# A nanobody against a Solanum verrucosum gag domain protein

The surface covered by this nanobody is mostly helical, with methionine and isoleucine side chains flanked by charged residues. It belongs to a retrotransposon gag domain-containing protein from Solanum verrucosum, and the sequence used may be just one domain. All structures and outcomes here come from a structural model, so they are plausible predictions that no experiment has checked.

Target: MLAQVVANPVQQGAQAPRTTTHGERVRDFMRMNPPVFHGSKVDEDPQEFIDEVCKILTIMDVGACEKVELAAYQLKGVAQIWFDQWKGEKGNGCVVLWEDFKLAFLNRFFPLEFREAKLVEFMNLK

Starting nanobody: DVQLQASGGGSVQAGGSLRLSCVASQNDSGNFFFGWYRQVPGSQRERVALIHKERTLYAGSVEGRFTISRDNAKNSIYLQMNNLKPEDSAVYYCRAYEDGNYWGQGTQVTVSS

Backbone model:
């Protein structure tokens, strides 16, 4: 039994002071080779993108507001256009939580990924 | 559930070297992120190094002096610490992450002037 008591020593609020700059965290994020997501390519998996990016952001101990900003660097093409519009609808400031971003992203791109996969399966039926 | 056992801490004079080891209880198929962290009393825990597959990341204060590595056959992660400075003194922790987040016990490193 680990009596660190689930100590949740840091309740994730905006508590932990940062010793690195934003530019350094972008560099570090890119060094971990996060996936890229376009939103228009065949065989992109939006769930896999979210899962892998989330793992990298978690191990980097990125703050709540910065998680979405870093993930957005990996959105290209259609996905980038969607993100810019979606974030604009949210207004200014750091009110965008990772869970809100994740739900919106999956709602937008999950049906497209399914339709592309079904088209591939259909083409293989003959 | 992964259990981590860290070792290799000790006391050394400035300029010296130490090698920390962390043994994981579970075979890793290459998906785990591993890291070394350190903490001095009264401060937040600081990320020192990460390794995932063949990618490594270092805090700026230790880059060029510390090297993280792994031995998959032994389920072990190492931190080679060269050119140690008094400001490197801390409790060092290893971390494993994949679907869950797992921490080892701390090992004390003390660097005297």
């Amino acid at each position: 039994m680990l009596a660190q008591v689930v100590a949740n020593p840091v309740q994730q609020g905006a508590q932990a002071p940062r010793t690195t700059t934003h530019g350094e965290r972008v560099r570090d994020f890119m060094r971990m080779n996060p996936p890229v997501f376009h939103g228009s390519k065949v065989d992109e998996d939006p769930q896999e993108f979210i899962d892998e990016v989330c793992k990298i952001l978690t191990i980097m101990d990125v703050g709540a507001c910065e998680k979405v900003e870093l993930a957005a660097y990996q959105l290209k093409g259609v996905a980038q256009i969607w993100f810019d519009q979606w974030k604009g609808e949210k207004g200014n400031g750091c009110v965008v939580l990772w869970e809100d971003f994740k739900l919106a992203f999956l709602n937008r791109f999950f049906p497209l990924e399914f339709r592309e996969a079904k088209l591939v399966e259909f083409m293989n039926l003959k | 559930d992964v259990q981590l056992q860290a070792s290799g801490g000790g006391s050394v004079q400035a300029g010296g070297s130490l090698r920390l080891s962390c043994v994981a209880s579970q075979n890793d198929s290459g998906n785990f992120f591993f890291g070394w962290y350190r903490q001095v009393p009264g401060s937040q825990r600081e990320r020192v190094a990460l390794i995932h597959k063949e990618r490594t990341l270092y805090a700026g204060s230790v880059e060029g002096r510390f090297t993280i590595s792994r031995d998959n056959a032994k389920n072990s992660i190492y931190l080679q610490m060269n050119n140690l400075k008094p400001e490197d003194s801390a409790v060092y922790y290893c971390r494993a992450y994949e679907d869950g987040n797992y921490w080892g016990q701390g090992t004390q490193v003390t660097v005297s002037s």

Numbering runs sequentially along each chain and follows no antibody scheme. On the target, one helical stretch presents Asp28, Arg31 and Met32, and another presents Lys55, Ile56, Thr58, Ile59 and Met60, with Asp61 in the loop beyond. The nanobody meets them with all three CDRs and part of its framework. Each candidate is made from the template, the best design so far, and compared with it.

## 1. L57I

Leu57, in the binder's CDR2, lies against target Asp28, Arg31 and Met32. With L57I, predicted binding improves over the starting design, and this candidate becomes the template.

The pose shifts, but isoleucine touches the same residues. Branching nearer the backbone may fit this patch more snugly, though the contacts themselves do not explain the gain.

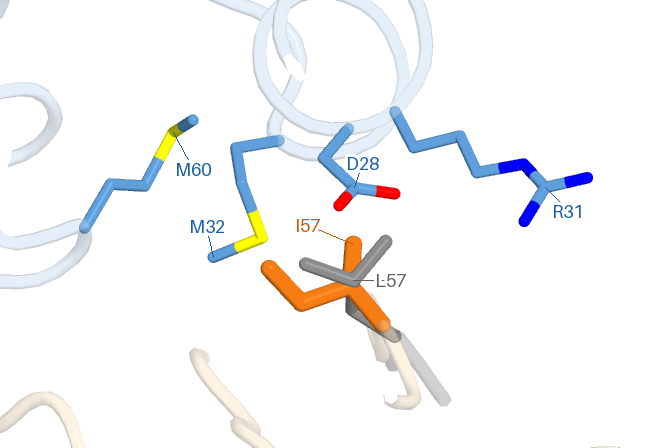
L57I beside target Asp28, Arg31, Met32 and Met60, with the old side chain gray, the new one orange and the target's residues blue. The close-ups each come from a single predicted structure, whose polar contacts are dashed; a bond that most other predictions lack is treated as absent in the text.

## 2. L50M, R55N and R95G

In CDR2, Leu50 touches target Ile59, and Arg55 touches target Met32 and Asn33. In CDR3, Arg95 rests on target Ile59 and forms a salt bridge with Asp61. Set against the template, the triple mutant is predicted to bind far less well.

The model finds no reliable placement for it. Glycine removes both packing and charge at position 95, a plausible cost, but the three mutations cannot be separated here.

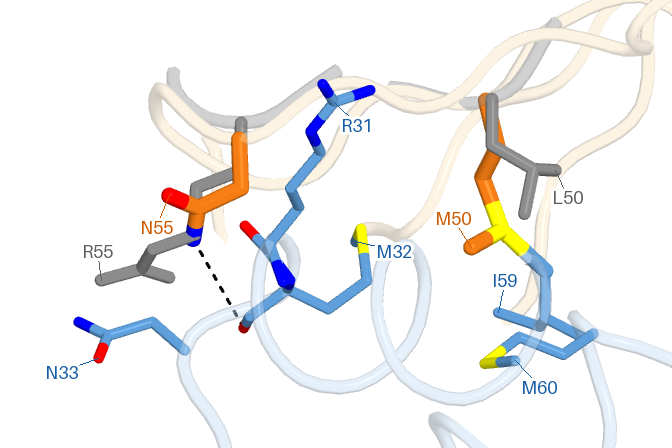
R55N and L50M with target Arg31, Met32, Asn33, Ile59 and Met60.

## 3. Y97Q

Tyr97, in CDR3, covers target Lys55, Thr58 and Ile59. The model judges binding by the Y97Q variant to be much worse than the template's.

No convincing complex emerges. Those target residues all offer aliphatic carbon to pack against, and a flexible, polar glutamine probably covers it poorly.

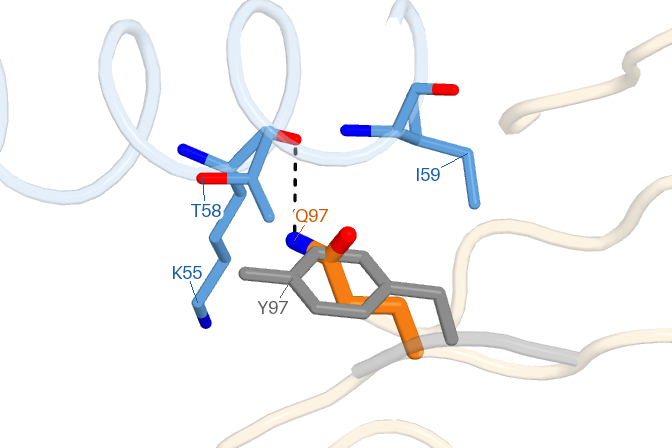
Y97Q with target Lys55, Thr58 and Ile59.

## 4. Y97R

The same tyrosine, lying across target Lys55, Thr58 and Ile59, now becomes arginine. Predicted binding weakens sharply relative to the template.

The placement is again too uncertain to read. Arginine would bring positive charge close to target Lys55 while giving up the ring, and either could hurt.

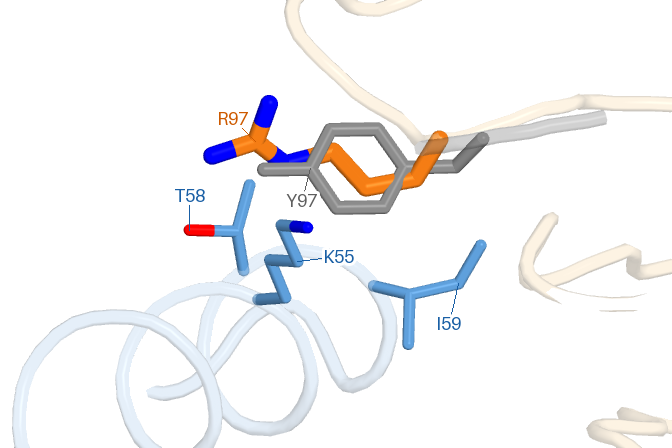
Y97R with target Lys55, Thr58 and Ile59.

## 5. F33V, Y97N and E98V

Phe33, in CDR1, reaches target Met32, Lys55, Ile56 and Ile59. Binder Tyr97 covers target Lys55, Thr58 and Ile59, while its neighbor Glu98 only grazes Lys55 in this template. The candidate's computed binding is far inferior.

It has no dependable pose. Shrinking two aromatic side chains together presumably strips away much of the packing, although no single mutation can be blamed.

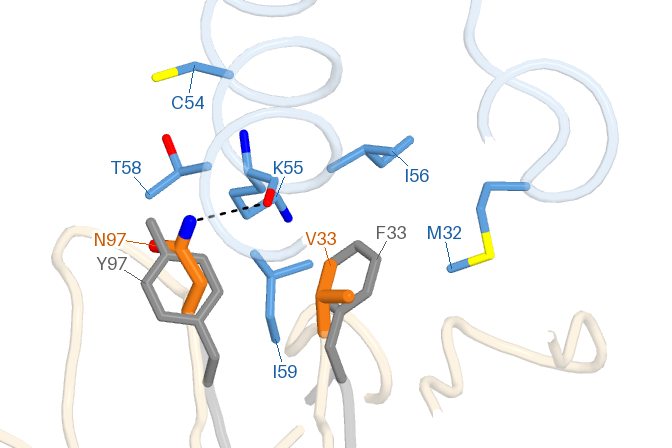
F33V and Y97N with target Met32, Cys54, Lys55, Ile56, Thr58 and Ile59.

## 6. R95W

Binder Arg95 combines packing on target Ile59 with a salt bridge to Asp61. With tryptophan in its place, modelled binding is judged worse.

Trp95 still touches Ile59 but cannot pair with Asp61, and the pose shifts. Binder Arg47 leaves target Met60 and hydrogen bonds to the Ile59 backbone instead, while binder Leu50 gains target Met32. The lost charge and the rearrangement forced by a bulky ring may both contribute.

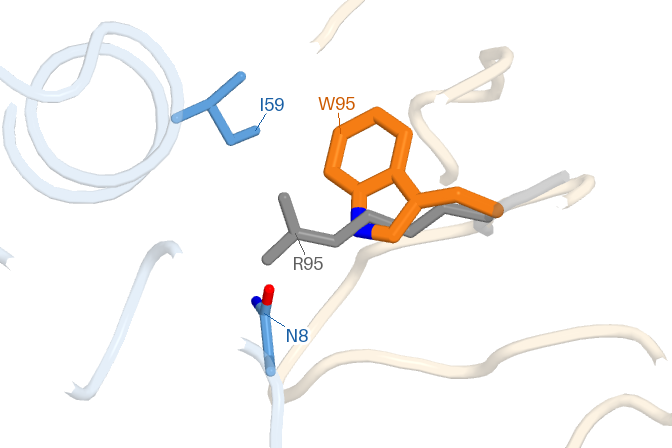
R95W with target Asn8 and Ile59, the old binder laid onto the new pose.

## 7. I57Q

Binder Ile57 sits against target Asp28, Arg31 and Met32. Changing it to glutamine greatly weakens predicted binding.

The model cannot settle on a complex. Despite the charged neighbors, this position probably serves to cover Met32 and the carbon portions of the other side chains, which an amide does less well.

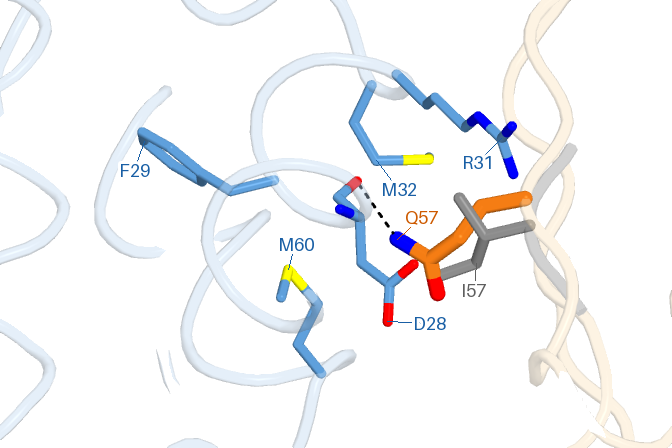
I57Q with target Asp28, Phe29, Arg31, Met32 and Met60.

## 8. Y97H

Histidine replaces the binder tyrosine that spans target Lys55, Thr58 and Ile59. Against the template, its binding is predicted to be inferior.

In a shifted pose, His97 keeps Lys55 and Thr58 but loses Ile59. The smaller, more polar ring seems to preserve part of the packing, which may be why it fares better than glutamine or arginine.

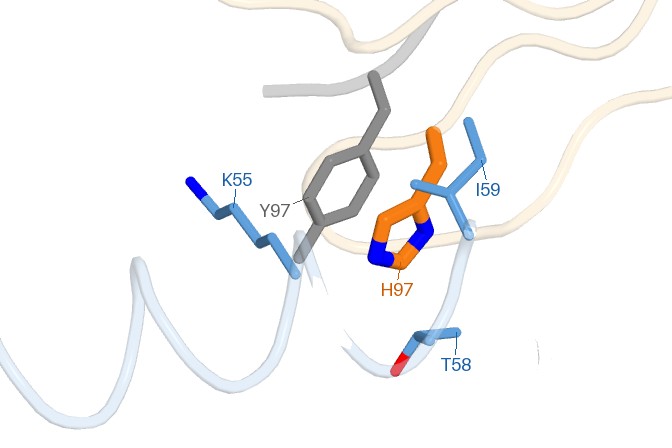
Y97H with target Lys55, Thr58 and Ile59.

## 9. R55N

Binder Arg55 leans on target Met32 and Asn33, without forming a salt bridge. The model judges binding better with R55N alone, and the template now carries it alongside L57I.

Asn55 touches Met32 and hydrogen bonds to its backbone. A short, neutral amide may suit this spot near target Arg31 better than a long cation. The pose shifts and binder Arg95 loses its salt bridge to target Asp61, so that pair is not indispensable. The result also points to L50M, R95G or the combination as the trouble in candidate 2.

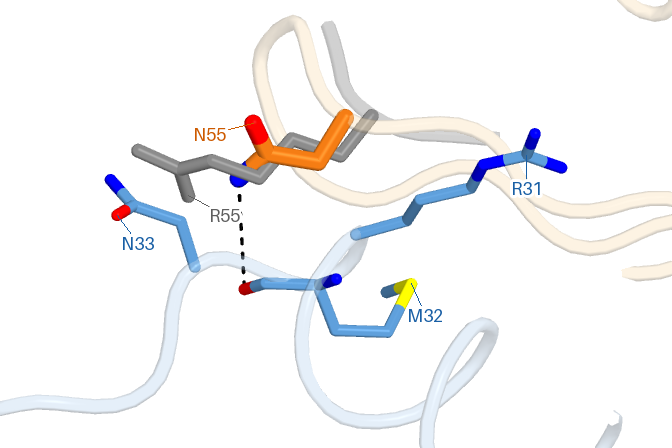
R55N with target Arg31, Met32 and Asn33.

## 10. Y97K

Binder Tyr97, still against target Lys55, Thr58 and Ile59, is exchanged for lysine. Predicted binding falls far below the template's.

Lys97 touches Thr58 and Ile59 but no longer Lys55, as might be expected of like charges. The shifted pose restores binder Arg95's salt bridge to target Asp61 and lets binder Tyr37 hydrogen bond to the target's Ile59 backbone, yet these do not make up the loss.

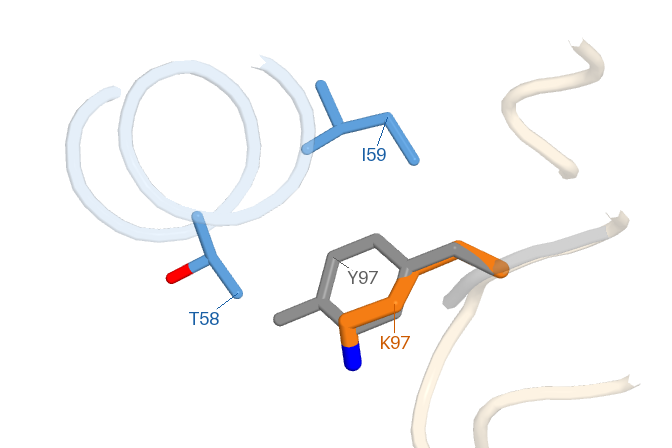
Y97K with target Thr58 and Ile59, the old binder laid onto the new pose.

## 11. F33Y, F34L and Y97V

Binder Phe33 contacts target Met32, Lys55, Ile56 and Ile59, Phe34 has no consistent target contact, and Tyr97 covers target Lys55, Thr58 and Ile59. This candidate's computed binding is superior, and all three mutations join the template.

Tyr33 keeps the phenylalanine's packing and adds a hydrogen bond to target Glu52. Val97 retains the tyrosine's partners, so a ring is not required there, and Leu34 only brushes Ile59. As the pose shifts, binder Tyr37 and Arg95 hydrogen bond to the target backbone at Ile59 and Thr58, respectively. Binder Leu50 gains target Met60, while Asn55 loses its backbone hydrogen bond. The Glu52 bond is an attractive explanation, but the credit belongs to the set.

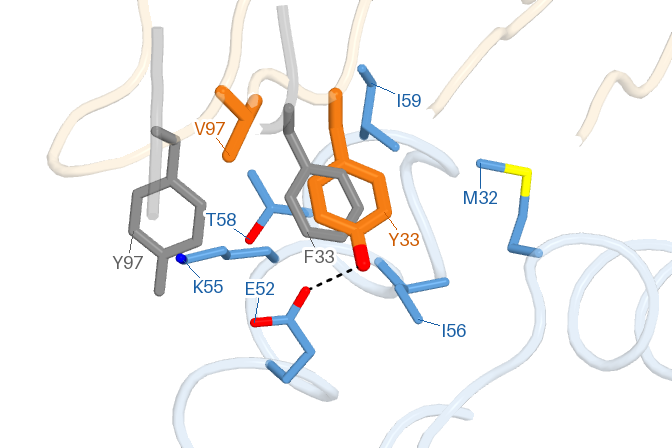
F33Y and Y97V with target Met32, Glu52, Lys55, Ile56, Thr58 and Ile59.

## 12. G35K

Gly35, in CDR1, makes only glancing contact with target Ile59. With lysine here, the model judges binding much worse.

Lys35 forms a salt bridge with target Asp61 and a hydrogen bond to the Ile59 backbone, but the pose moves. Binder Arg47 also pairs with Asp61, and binder His52 reaches target Met32 and Ile59. Meanwhile, binder Tyr33 loses target Met32, Ile56 and its bond to Glu52. The long side chain probably displaces the interface, at a cost the new contacts cannot repay.

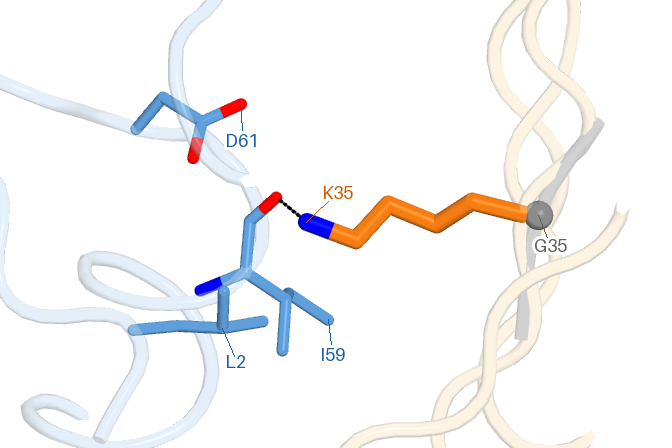
G35K with target Leu2, Ile59 and Asp61, the old binder laid onto the new pose.

## 13. Y33Q, Y58G and R95T

Binder Tyr33 bridges the target's helices and bonds to Glu52, while binder Tyr58 has no stable target contact. Binder Arg95 touches target Thr58 and Ile59, bonds to the Thr58 backbone and, in this template, pairs with Asp61. The mutations together severely weaken predicted binding.

No trustworthy pose remains. Two well-connected side chains go at once, and glycine might loosen CDR2, but their shares of the loss are unknown.

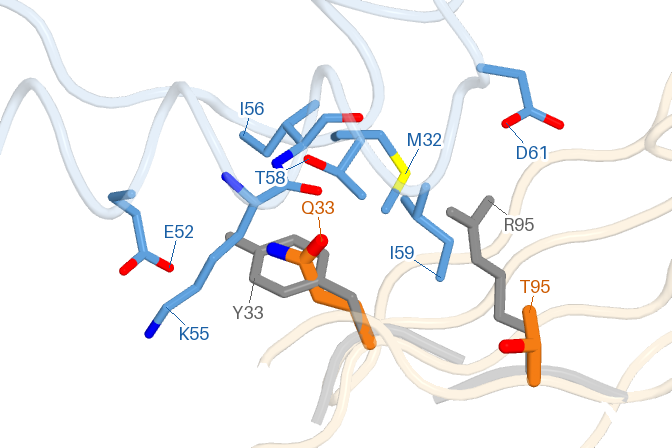
Y33Q and R95T with target Met32, Glu52, Lys55, Ile56, Thr58, Ile59 and Asp61, the variant laid onto the earlier design's pose.

## 14. Y33T

Binder Tyr33 packs against target Met32, Glu52, Lys55, Ile56 and Ile59, with a hydrogen bond to Glu52. Set against the template, the threonine variant is predicted to be the poorer binder.

Thr33 reaches only Ile59. Binder His52 takes up target Met32 and a hydrogen bond to Glu52, and the backbone of binder Asn31 bonds to target Lys55. These substitutes may soften the loss without matching the ring.

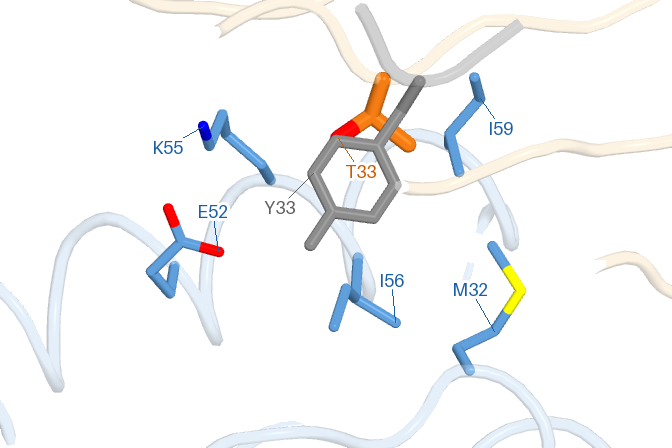
Y33T with target Met32, Glu52, Lys55, Ile56 and Ile59.

## 15. I57R

Arginine replaces binder Ile57, which rests on target Asp28, Arg31 and Met32. Its modelled binding is judged far worse.

There is no credible pose to inspect. Arginine could in principle pair with Asp28, but it would also approach Arg31. Together with glutamine, it suggests that this site prefers a compact hydrocarbon.

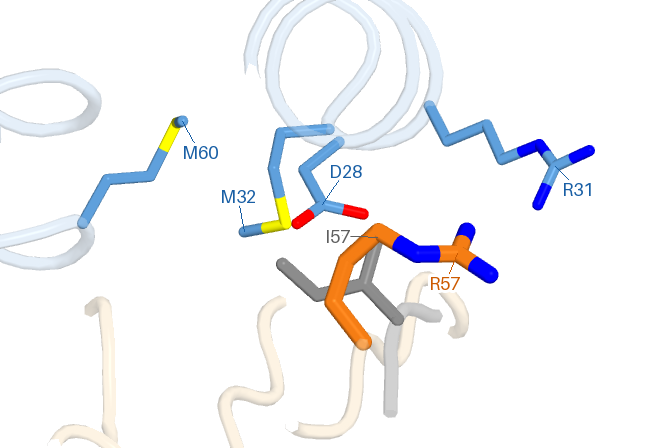
I57R with target Asp28, Arg31, Met32 and Met60.

## 16. Y33R

Binder Tyr33, bonded to target Glu52 and lying among Met32, Lys55, Ile56 and Ile59, becomes arginine. Predicted binding drops steeply from the template's.

The model cannot place this candidate with confidence. Any attraction to Glu52 is probably outweighed by putting a charge among nonpolar side chains and beside Lys55.

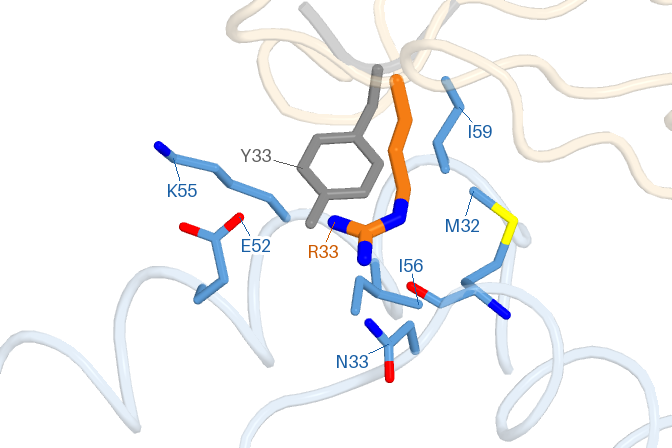
Y33R with target Met32, Asn33, Glu52, Lys55, Ile56 and Ile59, the variant laid onto the earlier design's pose.

## 17. V97M

Binder Val97 touches target Lys55, Thr58 and Ile59. With methionine there, computed binding is inferior to the template's.

Met97 has the same partners. Binder Asn55 regains its bond to the target's Met32 backbone and binder Glu63 pairs with target Arg27, but binder Arg95 loses its bond to the Thr58 backbone. Methionine's flexibility may be a cost, though this exchange of contacts gives no clear explanation.

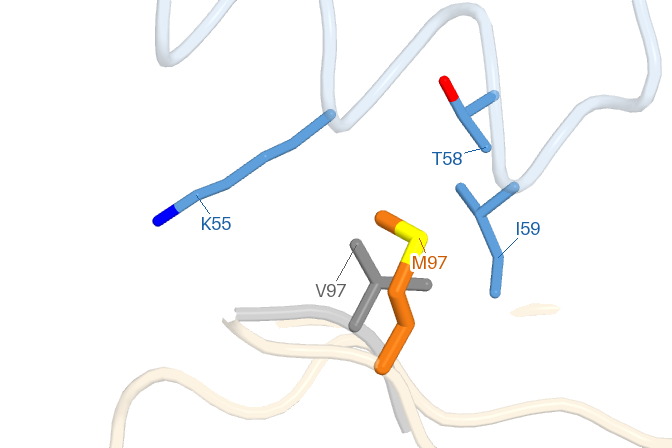
V97M with target Lys55, Thr58 and Ile59.

## What this target wants from a binder

The best design is candidate 11, carrying F33Y, F34L, R55N, L57I and Y97V. It is predicted to bind far better than the starting nanobody, with moderate confidence in the modelled interface.

Final nanobody: DVQLQASGGGSVQAGGSLRLSCVASQNDSGNFYLGWYRQVPGSQRERVALIHKENTIYAGSVEGRFTISRDNAKNSIYLQMNNLKPEDSAVYYCRAVEDGNYWGQGTQVTVSS

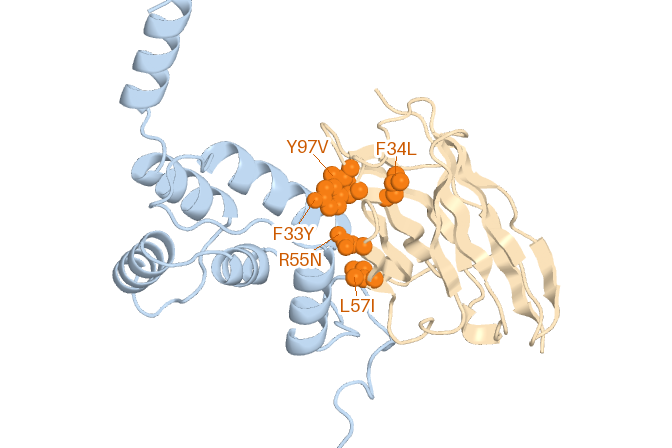
The whole final complex, with the target pale blue, the binder pale orange and the side chains that differ from the start as orange spheres.

The predictions favor covering target Met32 and Ile59 with well-fitted, largely nonpolar side chains. At binder position 33, that means an aromatic ring spanning the helices, with tyrosine also reaching target Glu52. Position 57 does best with isoleucine, and Leu50 adds packing between them. Position 97 accepts tyrosine or valine against target Lys55, Thr58 and Ile59, with methionine less suitable than valine. Position 55 prefers asparagine to arginine.

Charge is favored around this core, where binder Arg47 pairs with target Asp28, Glu63 with Arg31, Glu98 with Lys55, and Arg45 and Arg95 with Asp61. Of these, only Arg95 is changed on its own, and it outperforms tryptophan.

The predictions argue against positive charge at binder positions 33, 57 and 97, polar replacements at 57 and 97, a small side chain at 33, and a long one in place of Gly35. Above all, they discourage gaining a salt bridge at the expense of the central packing.